# Design review: a nanobody against a Planctomycetota protein

The target was a beta-galactosidase C-terminal domain-containing protein from Planctomycetota.

Target sequence: MIEEGTWAWLEIGESDLFAGPLPESVACSAFANRELYLVLANYGQAPASVETSGKYVPVAEPSAAGATRWDLEARSLRILRRCDV

Starting nanobody, numbered sequentially along the chain: QVQLVESGGGLVQAGGSLKVSCAASGRPLSNYVTAWFRQAPGKEREFVSGITSKGRTKYADSVKGRFTISRDNTKNTVSLQMDSLKPEDTAVYYCAAALIVPGGLFRESYMAYWGQGTQVTVSS

Nothing was tested in the laboratory, so all structures and effects on binding are a model's predictions.

## 1. Binder positions 99, 100 and 110

The first trial put valine in place of Leu99, tryptophan in place of Ile100 and arginine in place of Tyr110, all in CDR3. It ranked about level with the starting design, which remained the baseline.

Trp100 left the target's Trp9 for a broader patch including Ile12, Leu17 and Leu36, while the shorter Val99 no longer reached target Glu35. Arg110 traded packing against target Trp9 for a hydrogen bond to Thr6. The binder also lost a hydrogen bond to target Trp7, so gains and losses may have cancelled.

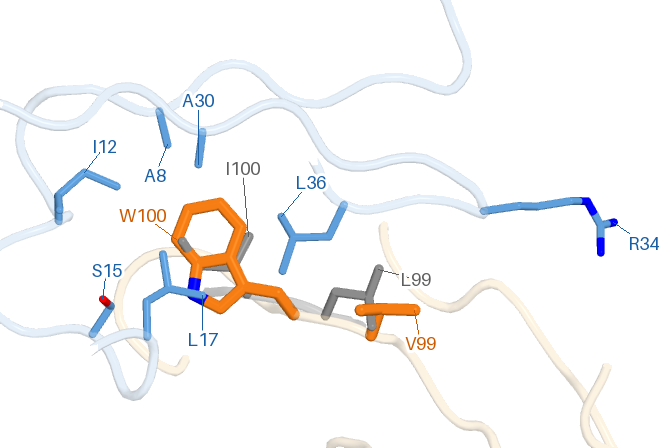
Tryptophan in place of Ile100 and valine in place of Leu99, with old side chains gray, new ones orange and target residues, including Ile12, Leu17 and Leu36, blue. The close-ups each come from a single predicted structure, whose polar contacts are dashed; the discussion ignores those that don't recur across predictions.

## 2. Binder position 31

Tyrosine in place of Asn31, in CDR1, was predicted to strengthen binding and became part of the baseline.

Asparagine had hydrogen-bonded to the backbone of target Asp84 and touched Val85. The ring lay against both, and its larger surface may have repaid the lost bond. Elsewhere, binder Ser53 gained a hydrogen bond to target Asp16, although CDR3 gave up contacts with target Trp7 and Trp9.

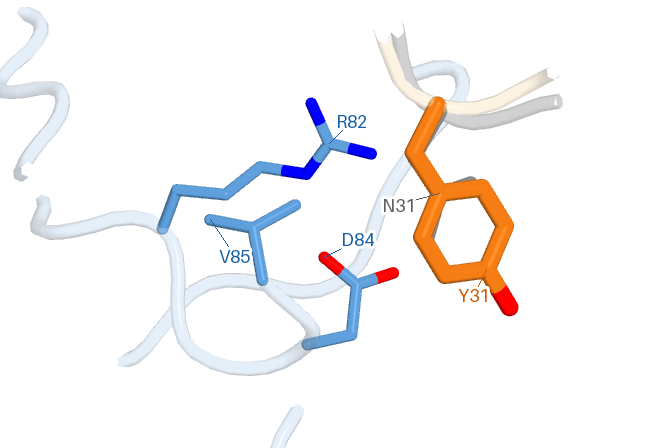
Tyrosine in place of Asn31, with target Arg82, Asp84 and Val85.

## 3. Binder positions 54 and 113

With arginine in place of Lys54 and leucine in place of Tyr113, computed binding went down, and neither edit was kept.

Lys54, in CDR2, had hydrogen-bonded to target Asp16 and the backbone of Phe18. Tyr113, in CDR3, had rested against target Arg34. The variant could not be placed reliably, so damage at either site was possible.

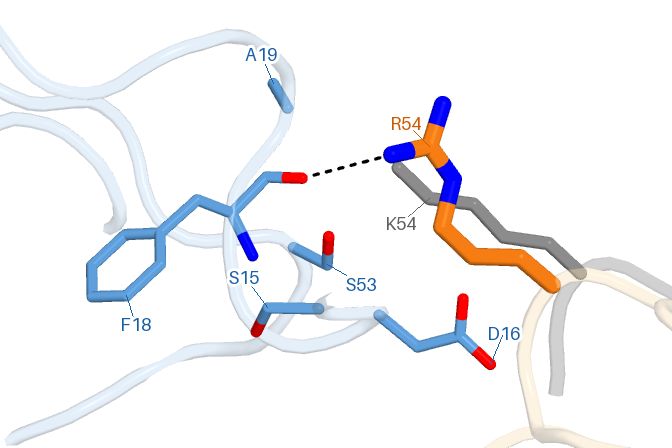
Arginine in place of Lys54, with target Asp16, Phe18 and Ala19.

## 4. Binder positions 56, 112 and 113

This trial combined asparagine in place of Arg56, glutamate in place of Ala112 and threonine in place of Tyr113. It ranked far lower and was dropped.

No dependable complex emerged. The edits removed the charge behind CDR2's salt bridge to target Asp16 and altered two residues lying against target Arg34. Glutamate can pair with arginine, but that possibility did not rescue the combination.

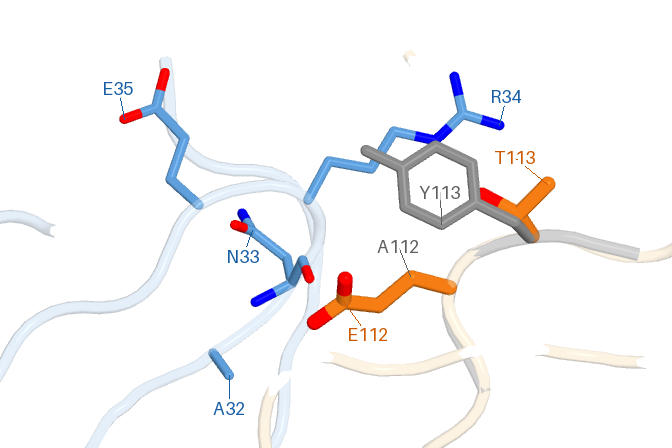
Glutamate in place of Ala112 and threonine in place of Tyr113, overlaid on the earlier pose near target Arg34 and Glu35.

## 5. Binder position 113

Tryptophan in place of Tyr113 was superior by the score and was carried forward.

Both rings packed against target Arg34. The larger indole probably offered the arginine more surface, perhaps with a cation–π attraction.

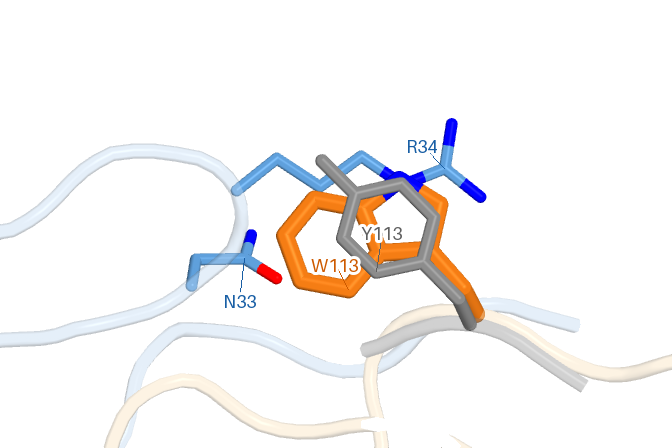
Tryptophan in place of Tyr113, with target Asn33 and Arg34.

## 6. Binder position 28

Valine in place of Pro28 was computed to be strongly unfavorable, so the baseline kept proline.

This CDR1 proline had made no lasting contact with the target, and the variant's placement was uncertain, so contacts did not explain the result. Proline's rigidity may have supported the loop in this design.

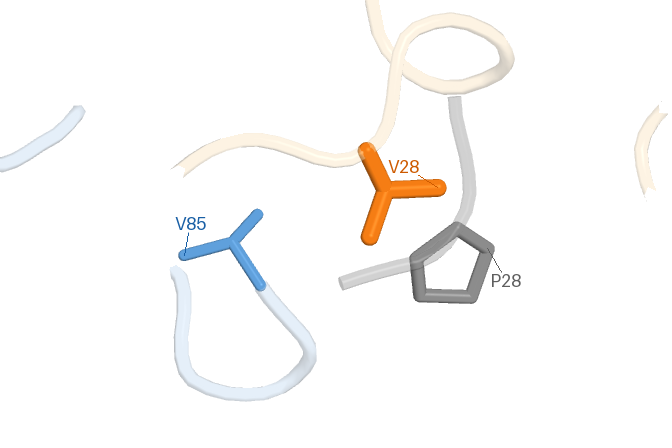
Valine in place of Pro28, with target Val85.

## 7. Binder positions 53, 54 and 102

Tyrosine in place of Ser53, arginine in place of Lys54 and serine in place of Pro102 together ranked lower and were set aside.

Tyr53 exchanged a hydrogen bond to target Asp16 for wider packing, Arg54 lacked lysine's bond to target Phe18, and Ser102 bonded to the backbone of target Glu11. The binder moved, gaining salt bridges from its Arg27 to target Glu35 and Asp84 but losing packing around Val85. The new contacts apparently did not make up for the old.

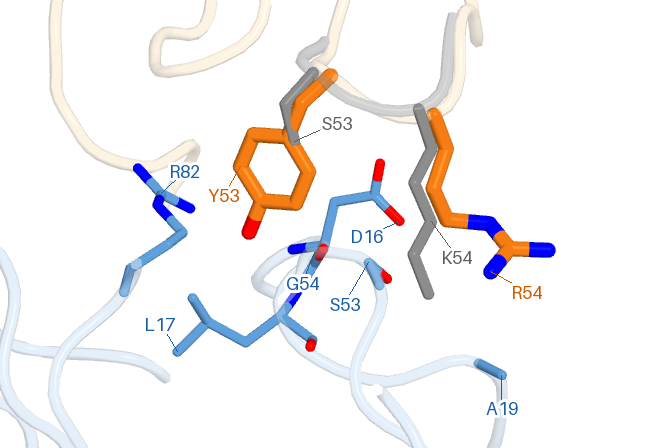
Arginine in place of Lys54 and tyrosine in place of Ser53, with the old binder overlaid on the new pose near target Asp16, Ala19 and Arg82.

## 8. Binder positions 56, 110 and 112

The edits were histidine in place of Arg56, asparagine in place of Tyr110 and tryptophan in place of Ala112. Computed binding went down sharply, and the baseline stood.

The model found no convincing arrangement. Tyr110 had lacked a consistent contact, so likelier causes were the loss of Arg56's salt bridge to target Asp16 or crowding where the small Ala112 had met target Arg34.

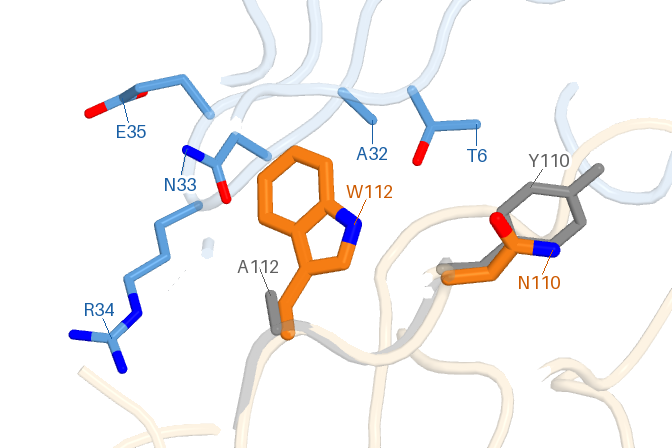
Tryptophan in place of Ala112 and asparagine in place of Tyr110, overlaid on the earlier pose near target Thr6 and Arg34.

## 9. Binder positions 31, 52 and 53

Leucine in place of Tyr31, asparagine in place of Thr52 and arginine in place of Ser53 were jointly predicted to weaken binding and were not kept.

Leu31 touched target Val85 but not Asp84, and Asn52 lacked threonine's hydrogen bond to target Asp16. Arg53 formed a salt bridge with that aspartate but also approached target Arg82, where repulsion may have offset the gain.

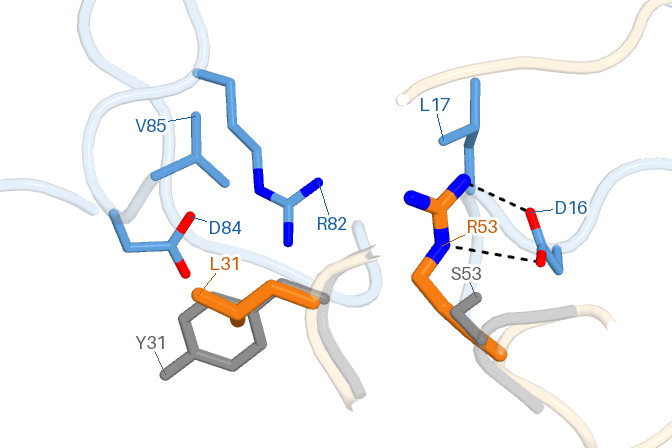
Leucine in place of Tyr31 and arginine in place of Ser53, with target Asp16, Arg82, Asp84 and Val85.

## 10. Binder positions 53, 99 and 100

This trial put threonine in place of Ser53, tryptophan in place of Leu99 and alanine in place of Ile100. It ranked far higher and became the baseline.

Thr53 kept the hydrogen bond to target Asp16 and also bonded to it through its backbone. Trp99 stayed against target Leu36, left Glu35 and Val85, reached Arg82 and hydrogen-bonded to the backbone of Arg34. Ala100 retained target Leu17 while exchanging Ala32 and Leu36 for Trp7 and Trp9.

The binder resettled: CDR1 lost packing against target Val85, Pro102 met target Trp7, and Ser109 paired backbones with target Gly5. A large residue beside a small one may have allowed this fit, though no edit was isolated.

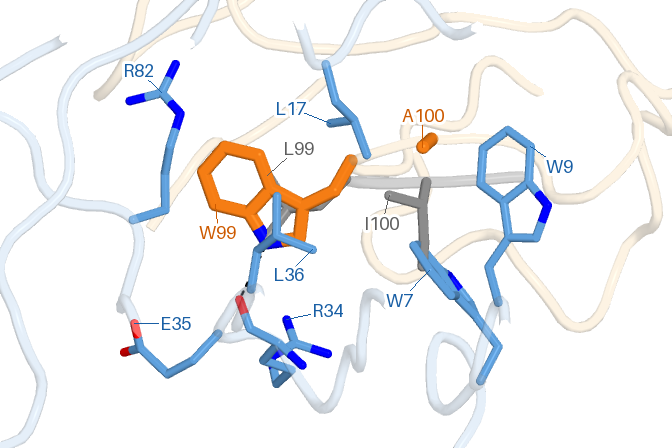
Tryptophan in place of Leu99 and alanine in place of Ile100, with target Trp7, Trp9, Leu17, Arg34 and Leu36.

## 11. Binder position 53

Asparagine in place of Thr53 was far inferior by the score and was discarded.

Threonine had bonded to target Asp16 through both side chain and backbone. The variant gave no trustworthy pose, but a longer amide plausibly could not match the geometry of a short hydroxyl side chain.

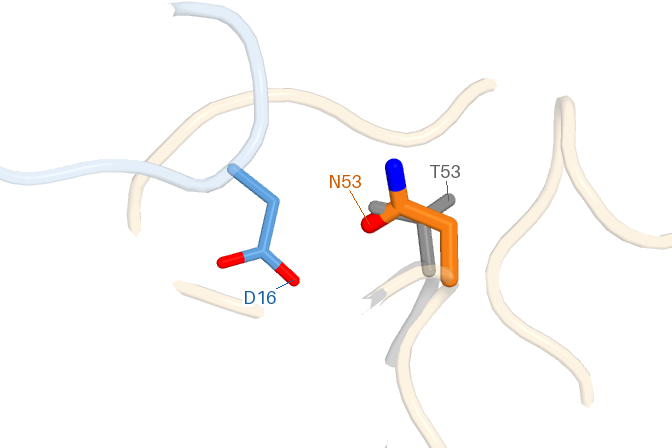
Asparagine in place of Thr53, overlaid on the earlier pose near target Asp16.

## 12. Binder position 110

Arginine in place of Tyr110 was predicted to weaken binding greatly, and tyrosine stayed.

In this baseline the ring lay against target Trp7, while the variant had no well-defined placement. The same edit had been part of the neutral first trial, so either its companions compensated there or the ring mattered more in the new pose.

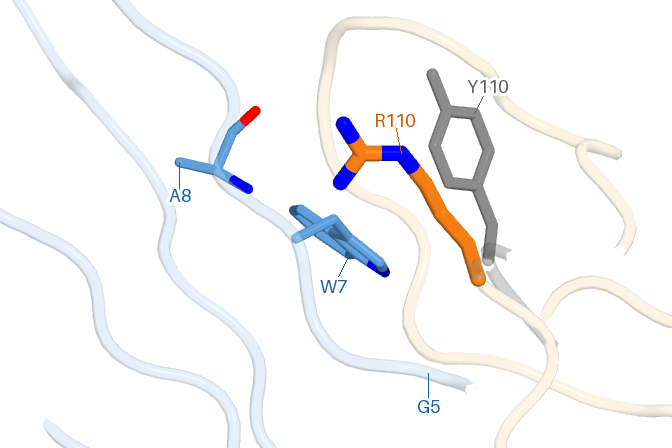
Arginine in place of Tyr110, overlaid on the earlier pose near target Gly5, Trp7 and Ala8.

## 13. Binder position 100

With serine in place of Ala100, the design ranked far lower and was not adopted.

Alanine had touched target Trp7, Trp9 and Leu17, of which serine kept only Leu17. The binder shifted, and its Pro102 came away from target Trp7. A hydroxyl was probably costly to bury among these nonpolar side chains.

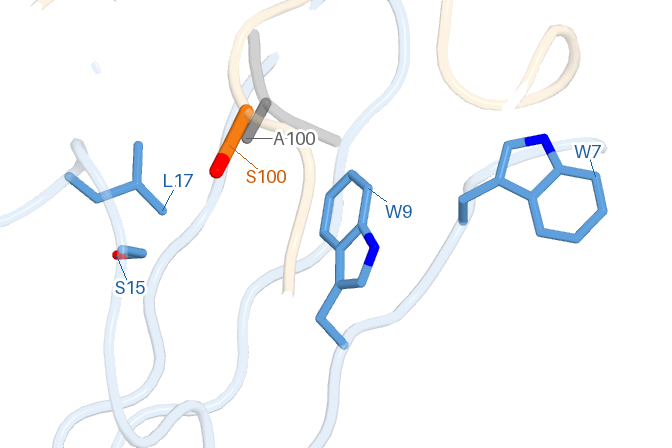
Serine in place of Ala100, with target Trp7, Trp9 and Leu17.

## 14. Binder position 102

Serine in place of Pro102 sent computed binding steeply down, leaving the baseline unchanged.

Proline had rested against target Trp7 and Trp9. No reliable complex was obtained with serine, which presumably supplied neither the nonpolar ring surface nor the loop rigidity.

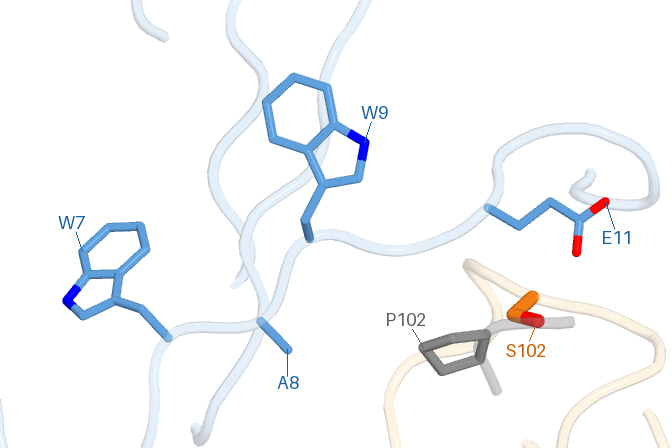
Serine in place of Pro102, with target Trp7, Trp9 and Glu11.

## 15. Binder positions 31 and 100

Phenylalanine in place of Tyr31, paired with leucine in place of Ala100, was computed to be highly unfavorable. Both were dropped.

Phe31 packed against target Arg82, which tyrosine had only grazed. Leu100 lost target Trp7 and Trp9 and merely brushed the patch around Leu17 and Leu36. The binder moved, losing Ser109's backbone bond to target Gly5. Leucine may have been too large for this pose, although the CDR1 edit could have contributed.

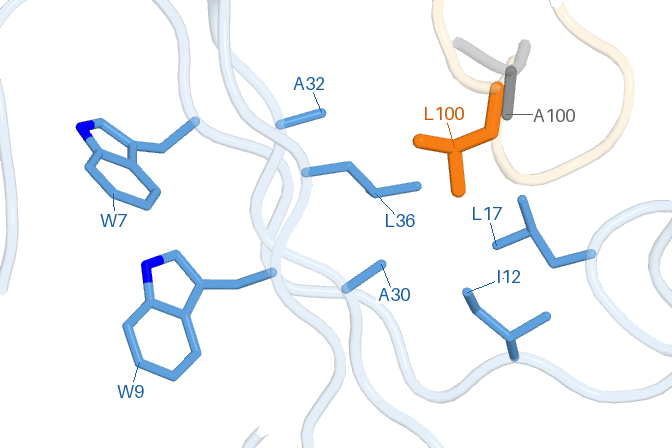
Leucine in place of Ala100, with target Trp7, Trp9, Leu17 and Leu36.

## 16. Binder positions 28 and 103

With valine in place of Pro28 and histidine in place of Gly103, computed binding went up, and both entered the baseline.

Unlike proline, Val28 packed against target Val85 and formed a backbone-to-backbone hydrogen bond with it. Binder Tyr31 also regained that residue. His103 lay against target Trp9, which glycine had scarcely reached. Valine alone had ranked far lower in trial 6, so the difference presumably came from His103, the edits adopted in trial 10, or both.

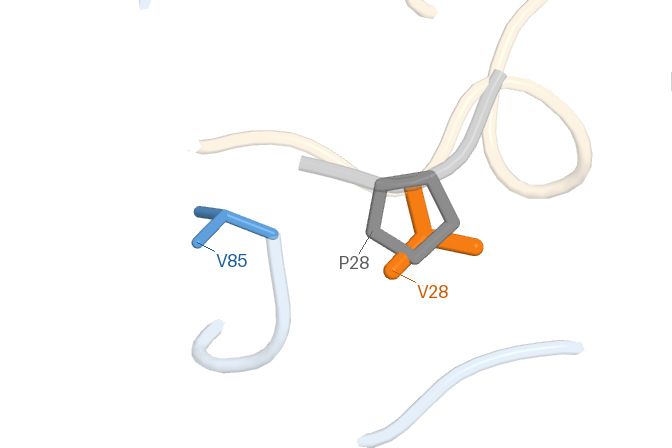
Valine in place of Pro28, with target Val85.

## 17. Binder position 113

Arginine in place of Trp113 ranked much lower, so tryptophan was retained.

Packing against target Arg34 disappeared, plausibly because a positive charge had replaced a ring beside another positive charge. Hydrogen bonds from binder Val28, Thr53 and Trp99 were also lost, suggesting a disturbance across all three loops.

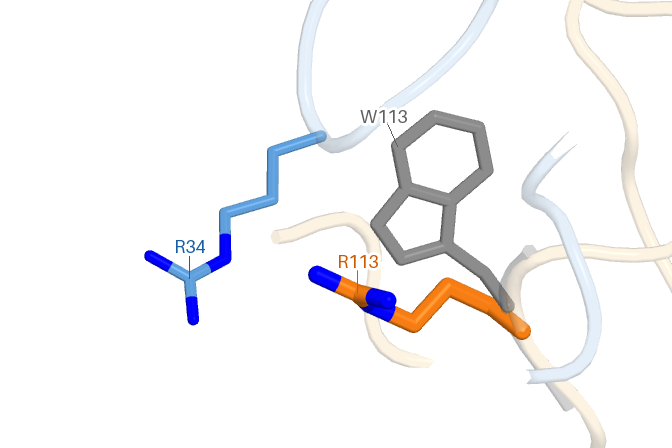
Arginine in place of Trp113, with target Arg34.

## 18. Binder positions 32 and 110

Leucine in place of Tyr32 and tryptophan in place of Tyr110 made a design markedly inferior by the score, and it was not kept.

Leu32 lost tyrosine's faint contact with target Val85, and the ring at binder position 110 moved from target Trp7 to Trp9. Val28's backbone bond, Tyr31's contact with target Asp84 and Arg56's salt bridge also went. Either edit could have caused these wider losses.

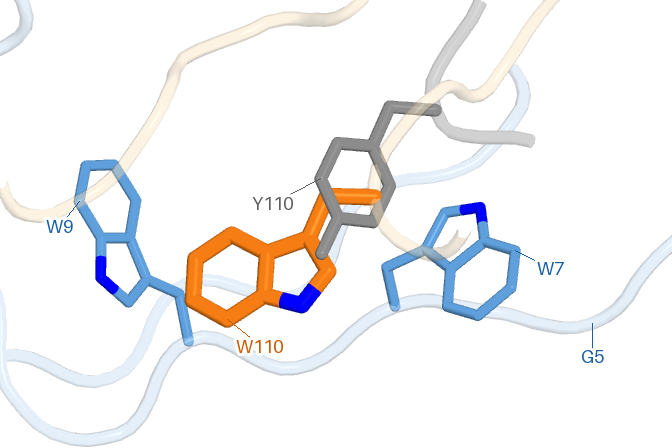
Tryptophan in place of Tyr110, with target Gly5, Trp7 and Trp9.

## What the predictions favor

The best design came from trial 16 and ranked far higher than the start. Its new residues were Val28, Tyr31, Thr53, Trp99, Ala100, His103 and Trp113, and its interface was modelled with confidence.

Final sequence: QVQLVESGGGLVQAGGSLKVSCAASGRVLSYYVTAWFRQAPGKEREFVSGITTKGRTKYADSVKGRFTISRDNTKNTVSLQMDSLKPEDTAVYYCAAAWAVPHGLFRESYMAWWGQGTQVTVSS

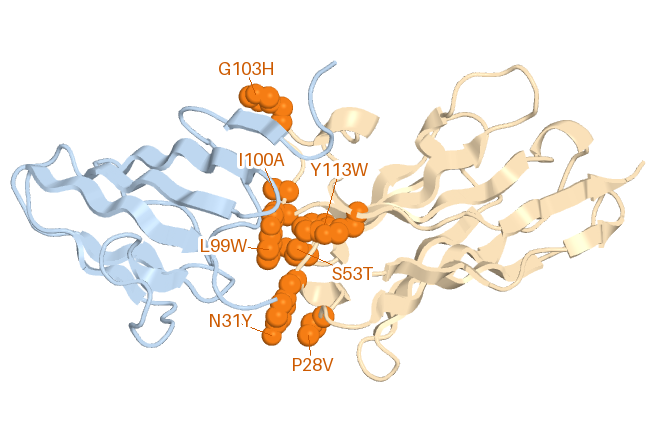
The whole final complex, with the target pale blue, the binder pale orange and side chains that differ from the start as orange spheres.

Around target Asp16, the predictions favor short hydroxyl side chains at binder positions 52 and 53, a salt bridge from Arg56, and Lys54 bonding to the nearby target backbone. Positions 52, 54 and 56 were changed only in combinations, so their individual needs are less certain.

The target's Trp7, Trp9 and Leu17 are best matched by a small nonpolar residue at binder position 100, with the rings of Pro102, His103 and Tyr110 alongside. Near target Arg34 and Leu36, the preferred arrangement has tryptophans at binder positions 99 and 113 and a small residue at 112. Binder Val28 and Tyr31 cover the target's terminal Asp84 and Val85, though valine was favorable only with His103 in the later pose. The backbones of binder Ser109 and Met111 hold target Gly5.

In this pose, the predictions argue against arginine at binder position 110 or 113, asparagine at 53 and serine at 100 or 102. With less certainty, they also argue against added bulk at 100 or 112 and against removing the charge at 56.